A glutamate on one helix of the target, an ArpU family transcriptional regulator, is the most distinctive residue of this site: the starting nanobody surrounds it with arginines and tyrosines from CDR1. All structures and effects described here are computed, with outcomes judged from the modelled interface and not from experiment.

Target sequence: MVLDEIETARRAYYFLKSYKSLHTLAERKNERGAFKDKAVELVTEIEAYRDNLDEVKREIFANLFTKKPKETKKLCDLYKVLCVDKIEYRHLKTEILLDFAKSYRKGALLVYKT

Starting nanobody (VHH): EVQLVESGGGLVKPGGSLRLSCAASGRYFRYYSMAWFRQAPGKEREFVSAITLDGSTEYADSVKGRFTISRDNAKNSLYLQMNSLRAEDTAVYYCAALLRGSNIDDPEFYTYWGQGTLVTVSS

In silico complex, binder last:
């Protein structure tokens, strides 16, 4: 089976973009139910993945998905802080998305070419 | 994309030494943890040694004190110095790259692999 890297990275990206909505739901006080419990579970898994990355990759991941809007850096500032150029950034972003897809729930986000 | 090419394998007598090299293509080598794995005929691929991005090293128990892993980010190269070689060290040795600093002994998480270099330890 041949991995579809483009579609896999896309699927991981859209899944991870849901973090902010999940985080808001997970933090609601005085609310119980299956949806909140699921949100807590997913947020915990995403944060565990983030926290296992080395500093450069963790900052890229956080800036894309888990930082609050006021803490998000513009890409030009991120490149300077991390000492990476845009080509290296795009490579690392893609590799992180593929790595997340491979590790998340034993490859649940992987897409294969038919 | 990272391509990995091993070299330095060969025939050596027990007690001898050999140095393996792995050359990585492209500009991304410094972002990967690197490892050596080996596979003897009829056996599963086994972990030999790894070096993480921060220079921390790990070794399989069977090679501790005899093998030394190192990397040179300026040359995009990974090395394995093998001393006090034994017949049991005979295997194809593989260079591998891992994006993360965890699960370094699990071949399933390694993204890029070389094609291998044969080391034969024999009288």
């Amino acid at each position: 089976m041949v991995l579809d890297e483009i579609e896999t990275a896309r699927r991981a990206y859209y899944f991870l973009k849901s973090y902010k909505s999940l985080h808001t739901l997970a933090e609601r006080k005085n609310e119980r139910g299956a949806f909140k419990d699921k949100a807590v579970e997913l947020v915990t898994e995403i944060e565990a993945y983030r926290d296992n990355l080395d500093e450069v990759k963790r900052e890229i991941f956080a800036n894309l998905f888990t930082k609050k809007p006021k803490e998000t850096k513009k890409l030009c500032d991120l490149y300077k802080v991390l000492c990476v150029d845009k080509i290296e950034y795009r490579h690392l972003k893609t590799e992180i998305l593929l790595d997340f897809a491979k590790s998340y729930r034993k490859g649940a986000l992987l897409v294969y070419k038919t | 994309e990272v391509q990995l090419v091993e070299s330095g394998g060969g025939l050596v007598k027990p007690g001898g030494s050999l140095r393996l090299s792995c050359a990585a293509s492209g500009r991304y080598f410094r972002y990967y943890s690197m490892a050596w794995f080996r596979q003897a005929p009829g056996k599963e691929r086994e972990f030999v040694s790894a070096i993480t991005l921060d220079g921390s090293t790990e070794y399989a128990d069977s090679v501790k004190g005899r093998f030394t892993i190192s990397r040179d980010n300026a040359k995009n190269s990974l090395y394995l110095q093998m001393n006090s070689l034994r017949a049991e060290d005979t295997a194809v040795y593989y260079c591998a790259a891992l994006l993360r600093g965890s699960n370094i002994d699990d071949p399933e998480f390694y993204t890029y692999w070389g094609q291998g270099t044969l080391v034969t330890v024999s009288s």

Numbering runs sequentially along each chain, with no antibody scheme. The glutamate is target E88, met by binder R27, Y28, R30 and Y31. Further along the helix, target E95 hydrogen-bonds with binder Y32 and Y112, and target D99 pairs with binder R100. CDR2 rests against a target loop at D54.

The edit Y32H, in CDR1, sharply decreases predicted affinity relative to the starting design. The tyrosine hydrogen-bonds to target H91 and E95, whereas the histidine variant cannot be placed reliably on the target. Histidine is also polar and aromatic, but it is probably too short to reach the partners of the tyrosine hydroxyl.

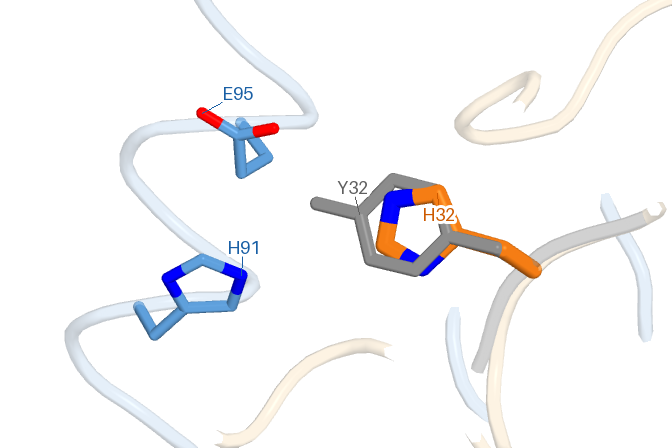
Y32H is overlaid on the earlier design's pose, with the old side chain gray, the new one orange, and target H91 and E95 blue. These views use one predicted model apiece and draw its polar contacts as dashes; the description keeps to bonds found in a majority of the models.

Y31F, also in CDR1, is predicted to be beneficial and becomes the running best. Phenylalanine keeps the backbone hydrogen bond to target K57 and the packing against V84, E88 and L92, giving up only the hydrogen bond to E88. Binder R30 gains a hydrogen bond to the backbone of target C83. A plain ring may suit this partly nonpolar patch better than one carrying a hydroxyl.

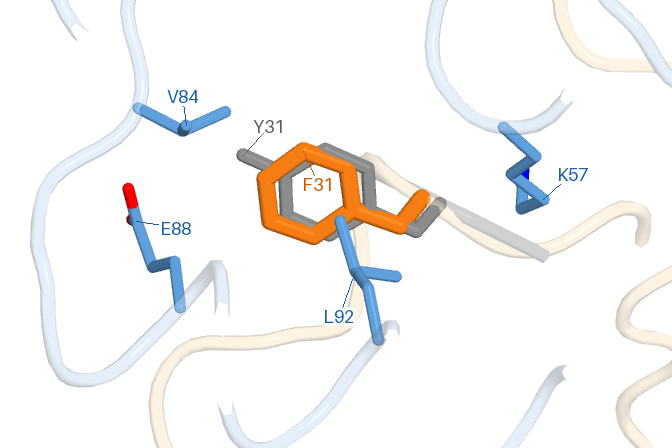
Y31F is shown with target K57, V84, E88 and L92.

With R27K in CDR1, the variant scores below the running best. Arginine forms salt bridges with target D85 and E88 and lies against I87 and E88, while lysine only grazes E88. The charge is unchanged, so the loss likely reflects the reach and broad guanidinium group that let arginine engage both carboxylates.

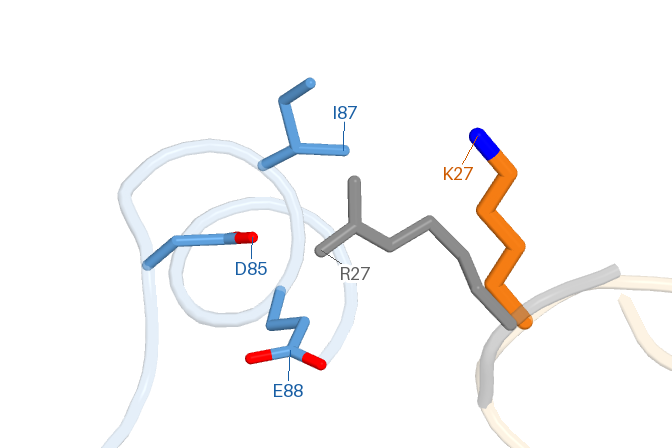
R27K is shown beside target D85, I87 and E88.

Combining R27S and Y28Q in CDR1 is predicted to be strongly deleterious. The edits remove the arginine that bridges target D85 and E88 and the ring that rests on E88 and H91, and no dependable binding geometry emerges. Losing either the charge or the packing could be responsible, and this variant does not separate them.

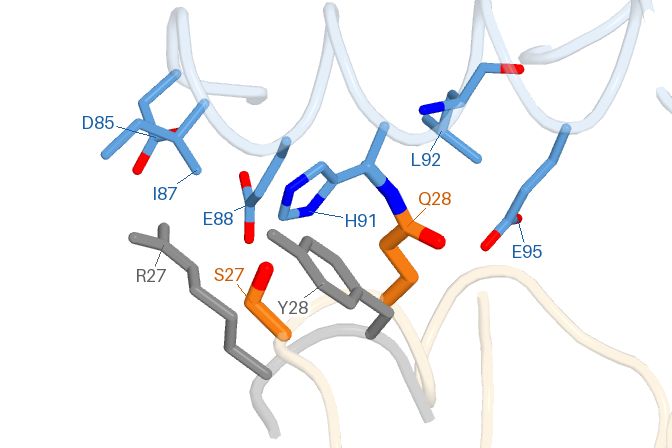
R27S and Y28Q appear with target D85, I87, E88, H91, L92 and E95.

Y32R places an arginine in CDR1, and predicted affinity decreases steeply. A positive charge might seem a good match for target E95, but the modelled complex is too uncertain to show any replacement for the tyrosine's hydrogen bonds to H91 and E95. Together with Y32H, this suggests that the position needs a hydroxyl held at a set distance by a rigid ring.

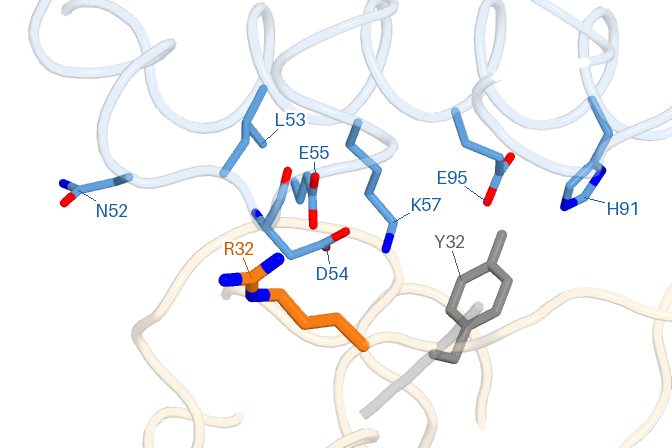
Y32R is laid onto the earlier design's pose, near target H91, E95, K57 and the stretch from N52 to E55.

In CDR2, the binder edit L53T increases predicted affinity and is carried forward with Y31F. Leucine packs against target D54, whereas threonine makes only light contact with D54 and K57. The gains appear in CDR3: binder G101 and S102 both hydrogen-bond to the backbone of target N52, and S102 also packs against that residue. The smaller side chain may give CDR3 room to settle onto the target.

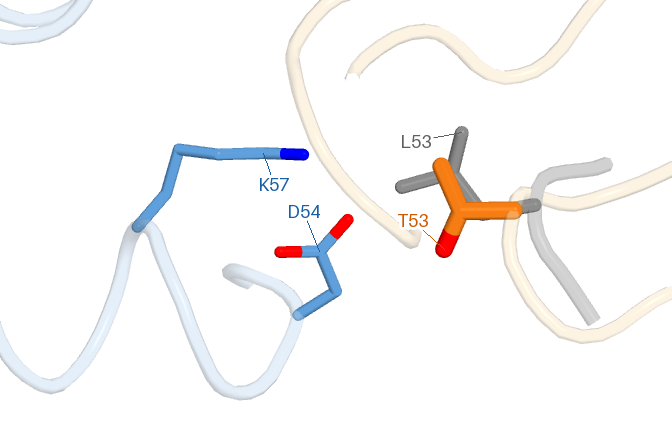
Binder L53T is shown with target D54 and K57.

The CDR3 variant T111H scores far below the running best. Threonine only brushes target E95, yet with histidine the nanobody has no well-defined placement. So faint a contact does not explain the loss, although a bulkier side chain could disturb the loop next to binder Y112.

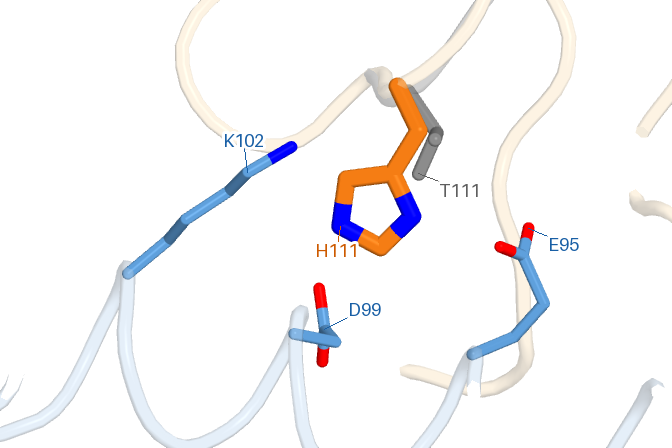
T111H is superimposed on the earlier design's pose, with target E95, D99 and K102.

Predicted affinity decreases with Y28L in CDR1. Tyrosine lies against target E88 and H91, while leucine shifts to H91 and L92. Binder R27 loses its salt bridge and packing with target E88, and binder Y32 loses its hydrogen bond to target H91. New packing of binder F31 on target V56 and binder R100 on target Y49 does not compensate. The ring at 28 seems to help hold its neighbours in position.

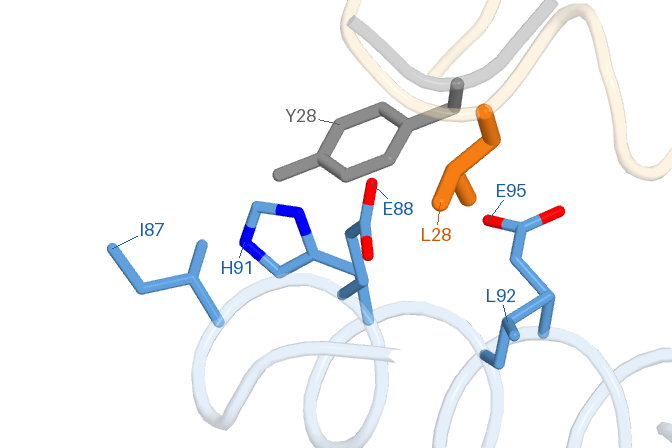
Y28L is shown among target I87, E88, H91, L92 and E95.

T53Y in CDR2 and R100Y in CDR3 together cause a large decrease in predicted affinity. One puts a bulky ring where threonine sits lightly by target D54 and K57, and the other removes the charge that pairs with target D99. Crowding and the missing salt bridge are both plausible causes, but the variant yields no trustworthy arrangement, and neither edit is tested alone.

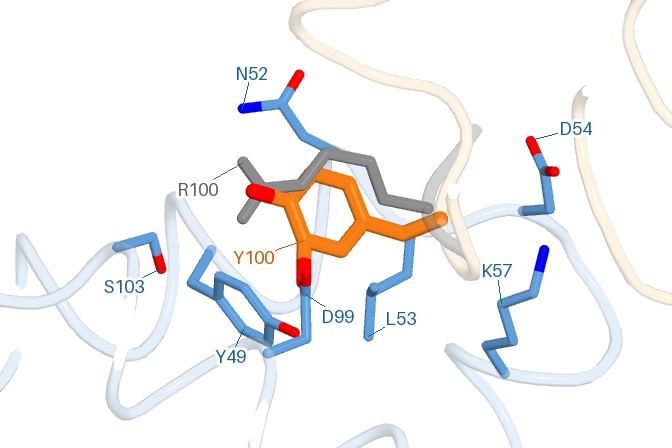
R100Y appears with target Y49, N52, L53, D54, K57, D99 and S103.

A variant carrying F31I in CDR1 and T111V in CDR3 is predicted to be highly deleterious. Branched isoleucine replaces the flat ring lying on target V84, E88 and L92, and valine removes the hydroxyl from a residue at the edge of target E95. Both edits look conservative, yet the placement becomes unreliable, and either could be the cause.

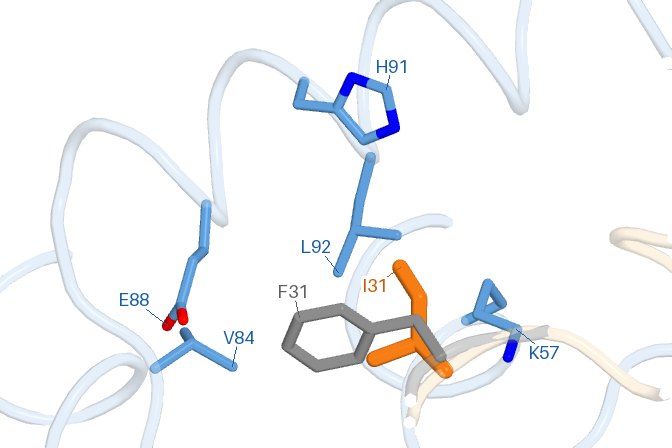
F31I is overlaid on the earlier design's pose, with target K57, V84, E88, H91 and L92.

On its own, F31L in CDR1 scores far below the running best. Leucine still touches target E88 and L92, but loses the packing on V84 and the backbone hydrogen bond to K57. Elsewhere, packing is lost between binder R27 and target E88 and between binder L99 and target I96, as is the bond from binder S102 to target N52, though binder R100 gains contact with target Y49. Hydrophobicity alone appears insufficient, and an aromatic ring is probably needed to span this patch.

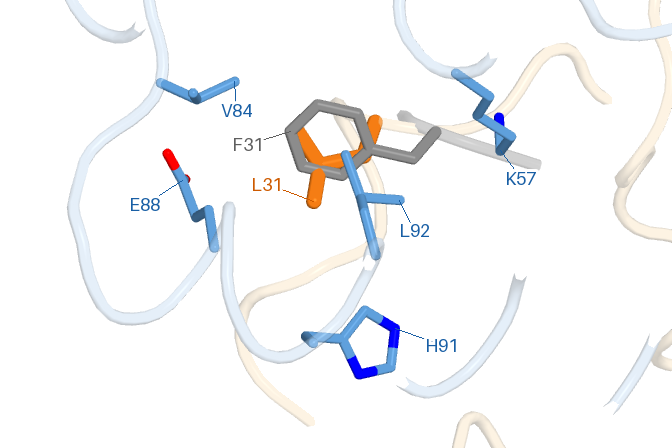
F31L is shown with target K57, V84, E88, H91 and L92.

When T53N in CDR2 is paired with Y112W in CDR3, predicted affinity decreases greatly. Binder Y112 both hydrogen-bonds to target E95 and packs against it, and the larger tryptophan has no hydroxyl to offer. That is a plausible cause, but the new contacts cannot be read with confidence, and the asparagine replacing threonine near target D54 may contribute.

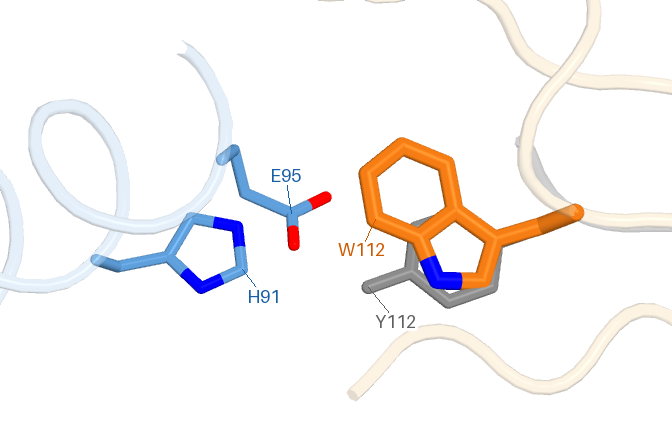
Y112W is laid onto the earlier design's pose, beside target H91 and E95.

R30Y in CDR1 with T111R in CDR3 is predicted to be severely deleterious. The first edit removes the arginine that links to target E88 and the backbone of C83, and the second puts a long, charged side chain near target E95. The nanobody finds no convincing position. Every variant altering T111 fares badly, though only T111H isolates that position.

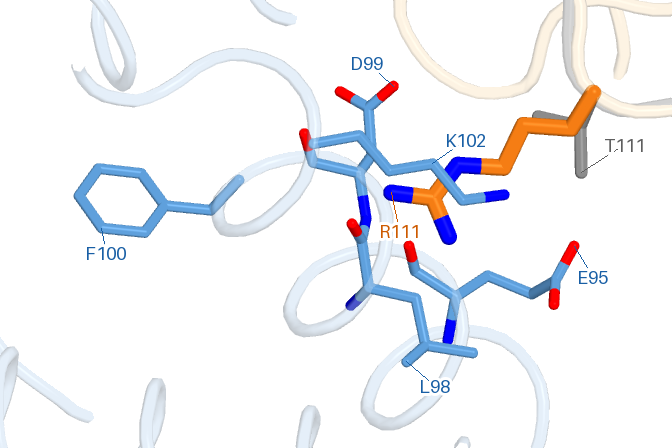
T111R is superimposed on the earlier design's pose, with target E95, L98, D99, F100 and K102.

R27F puts an aromatic ring in CDR1, and the variant scores far below the running best. The salt bridges to target D85 and E88 disappear, leaving only a glancing contact with H91. Lysine costs less in its own comparison, which suggests that positive charge matters here and that arginine presents it best.

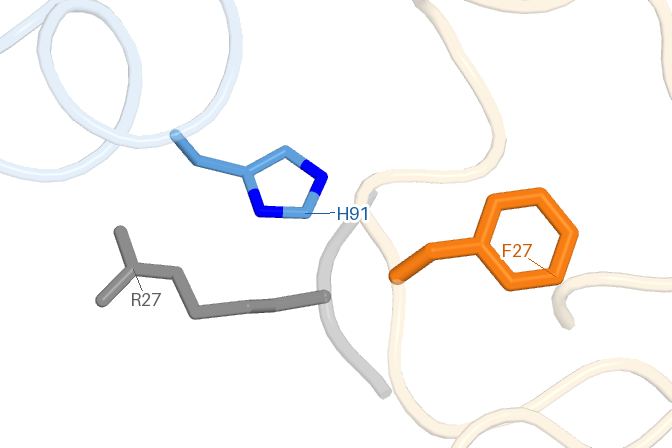
R27F is shown near target H91, with the old binder laid onto the new pose.

Together, F31Y in CDR1 and R100N in CDR3 strongly decrease predicted affinity. The restored tyrosine keeps its contacts with target K57, E88 and L92 but misses V84. Asparagine loses the salt bridge to target D99 and only skims N52 and L53. Binder G101 and S102 let go of target N52, although binder T53 gains a hydrogen bond to target D54. The earlier comparison already favors phenylalanine at 31, so the loss cannot be assigned wholly to R100N.

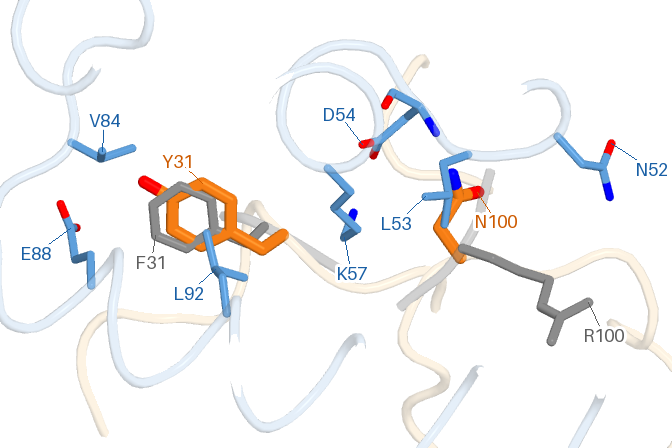
F31Y and R100N appear with target N52, L53, D54, K57, V84, E88 and L92.

The CDR3 pair L99I and G101L scores above the running best and takes its place. Isoleucine keeps the packing on target K57, E95 and D99, though not I96. Binder L101 retains glycine's backbone-to-backbone hydrogen bond with target N52 and adds packing on target L53 and D54. Binder T53 now bonds to target D54 and binder F109 regains contact with target S103, while binder S102 loses its bond to target N52. Covering the target loop may explain the gain, but neither edit is isolated.

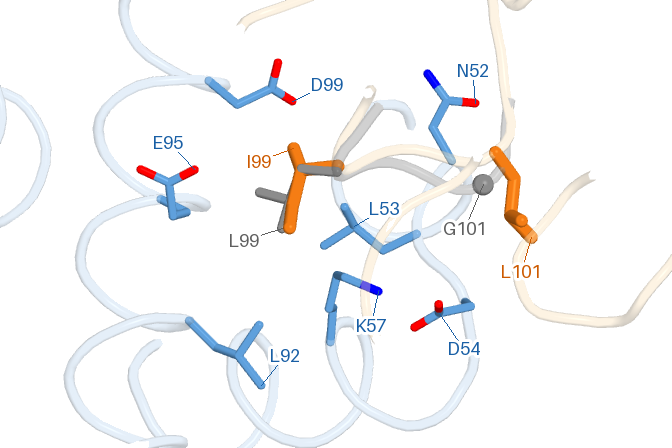
L99I and G101L appear with target N52, L53, D54, K57, L92, E95 and D99.

L101I with S102T, both in CDR3, is predicted to be roughly neutral, and the running best stays. Isoleucine still covers target L53 and D54, and threonine rests on target N52 as serine does. The backbone hydrogen bond from position 101 to target N52 is lost, which hints that it is dispensable when the packing remains.

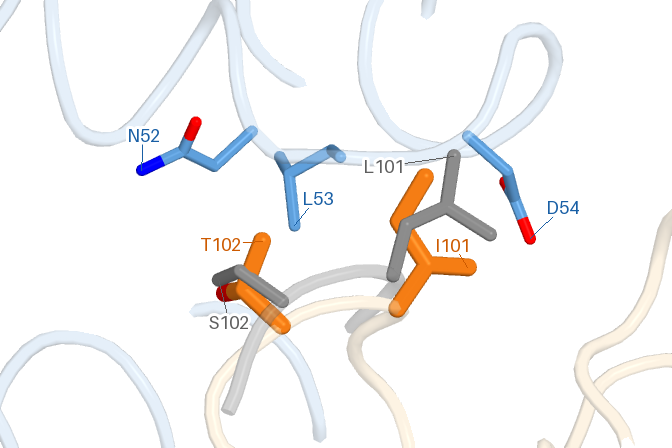
L101I and S102T appear with target N52, L53 and D54.

The best design overall carries Y31F, L53T, L99I and G101L. Its predicted affinity is far above that of the start, and its interface is modelled with confidence.

Final sequence: EVQLVESGGGLVKPGGSLRLSCAASGRYFRFYSMAWFRQAPGKEREFVSAITTDGSTEYADSVKGRFTISRDNAKNSLYLQMNSLRAEDTAVYYCAALIRLSNIDDPEFYTYWGQGTLVTVSS

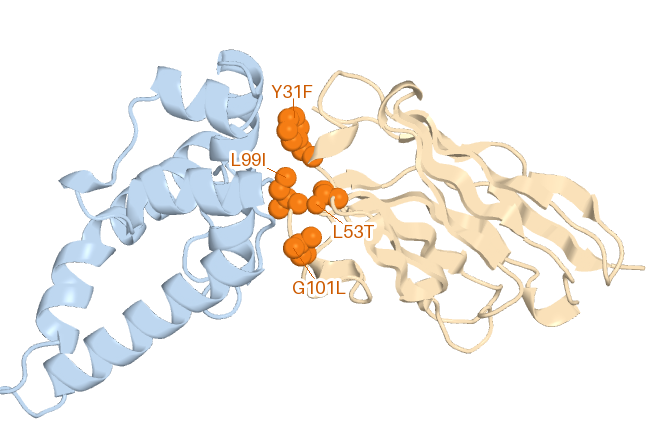
The whole final complex is shown with the target pale blue, the binder pale orange, and side chains that differ from the start as orange spheres.

Against this target, the predictions favor a binder that meets the acidic residues with arginines and aromatic rings. In CDR1, that means arginine at 27 for target D85 and E88, tyrosine at 28 against E88 and H91, phenylalanine at 31 across V84 and L92, and tyrosine at 32 bonding to H91 and E95. They also favor keeping binder R30, R100 and Y112, facing target E88, D99 and E95 respectively, although that evidence comes only from paired edits.

Around target N52 to D54, the preferred binder has a small, polar threonine at 53 and an aliphatic side chain at 101, accompanied by isoleucine at 99. The predictions argue against aliphatic replacements for the rings at binder 28 and 31, against extra bulk at 111, and against assuming that lysine can stand in for R27 or histidine for Y32.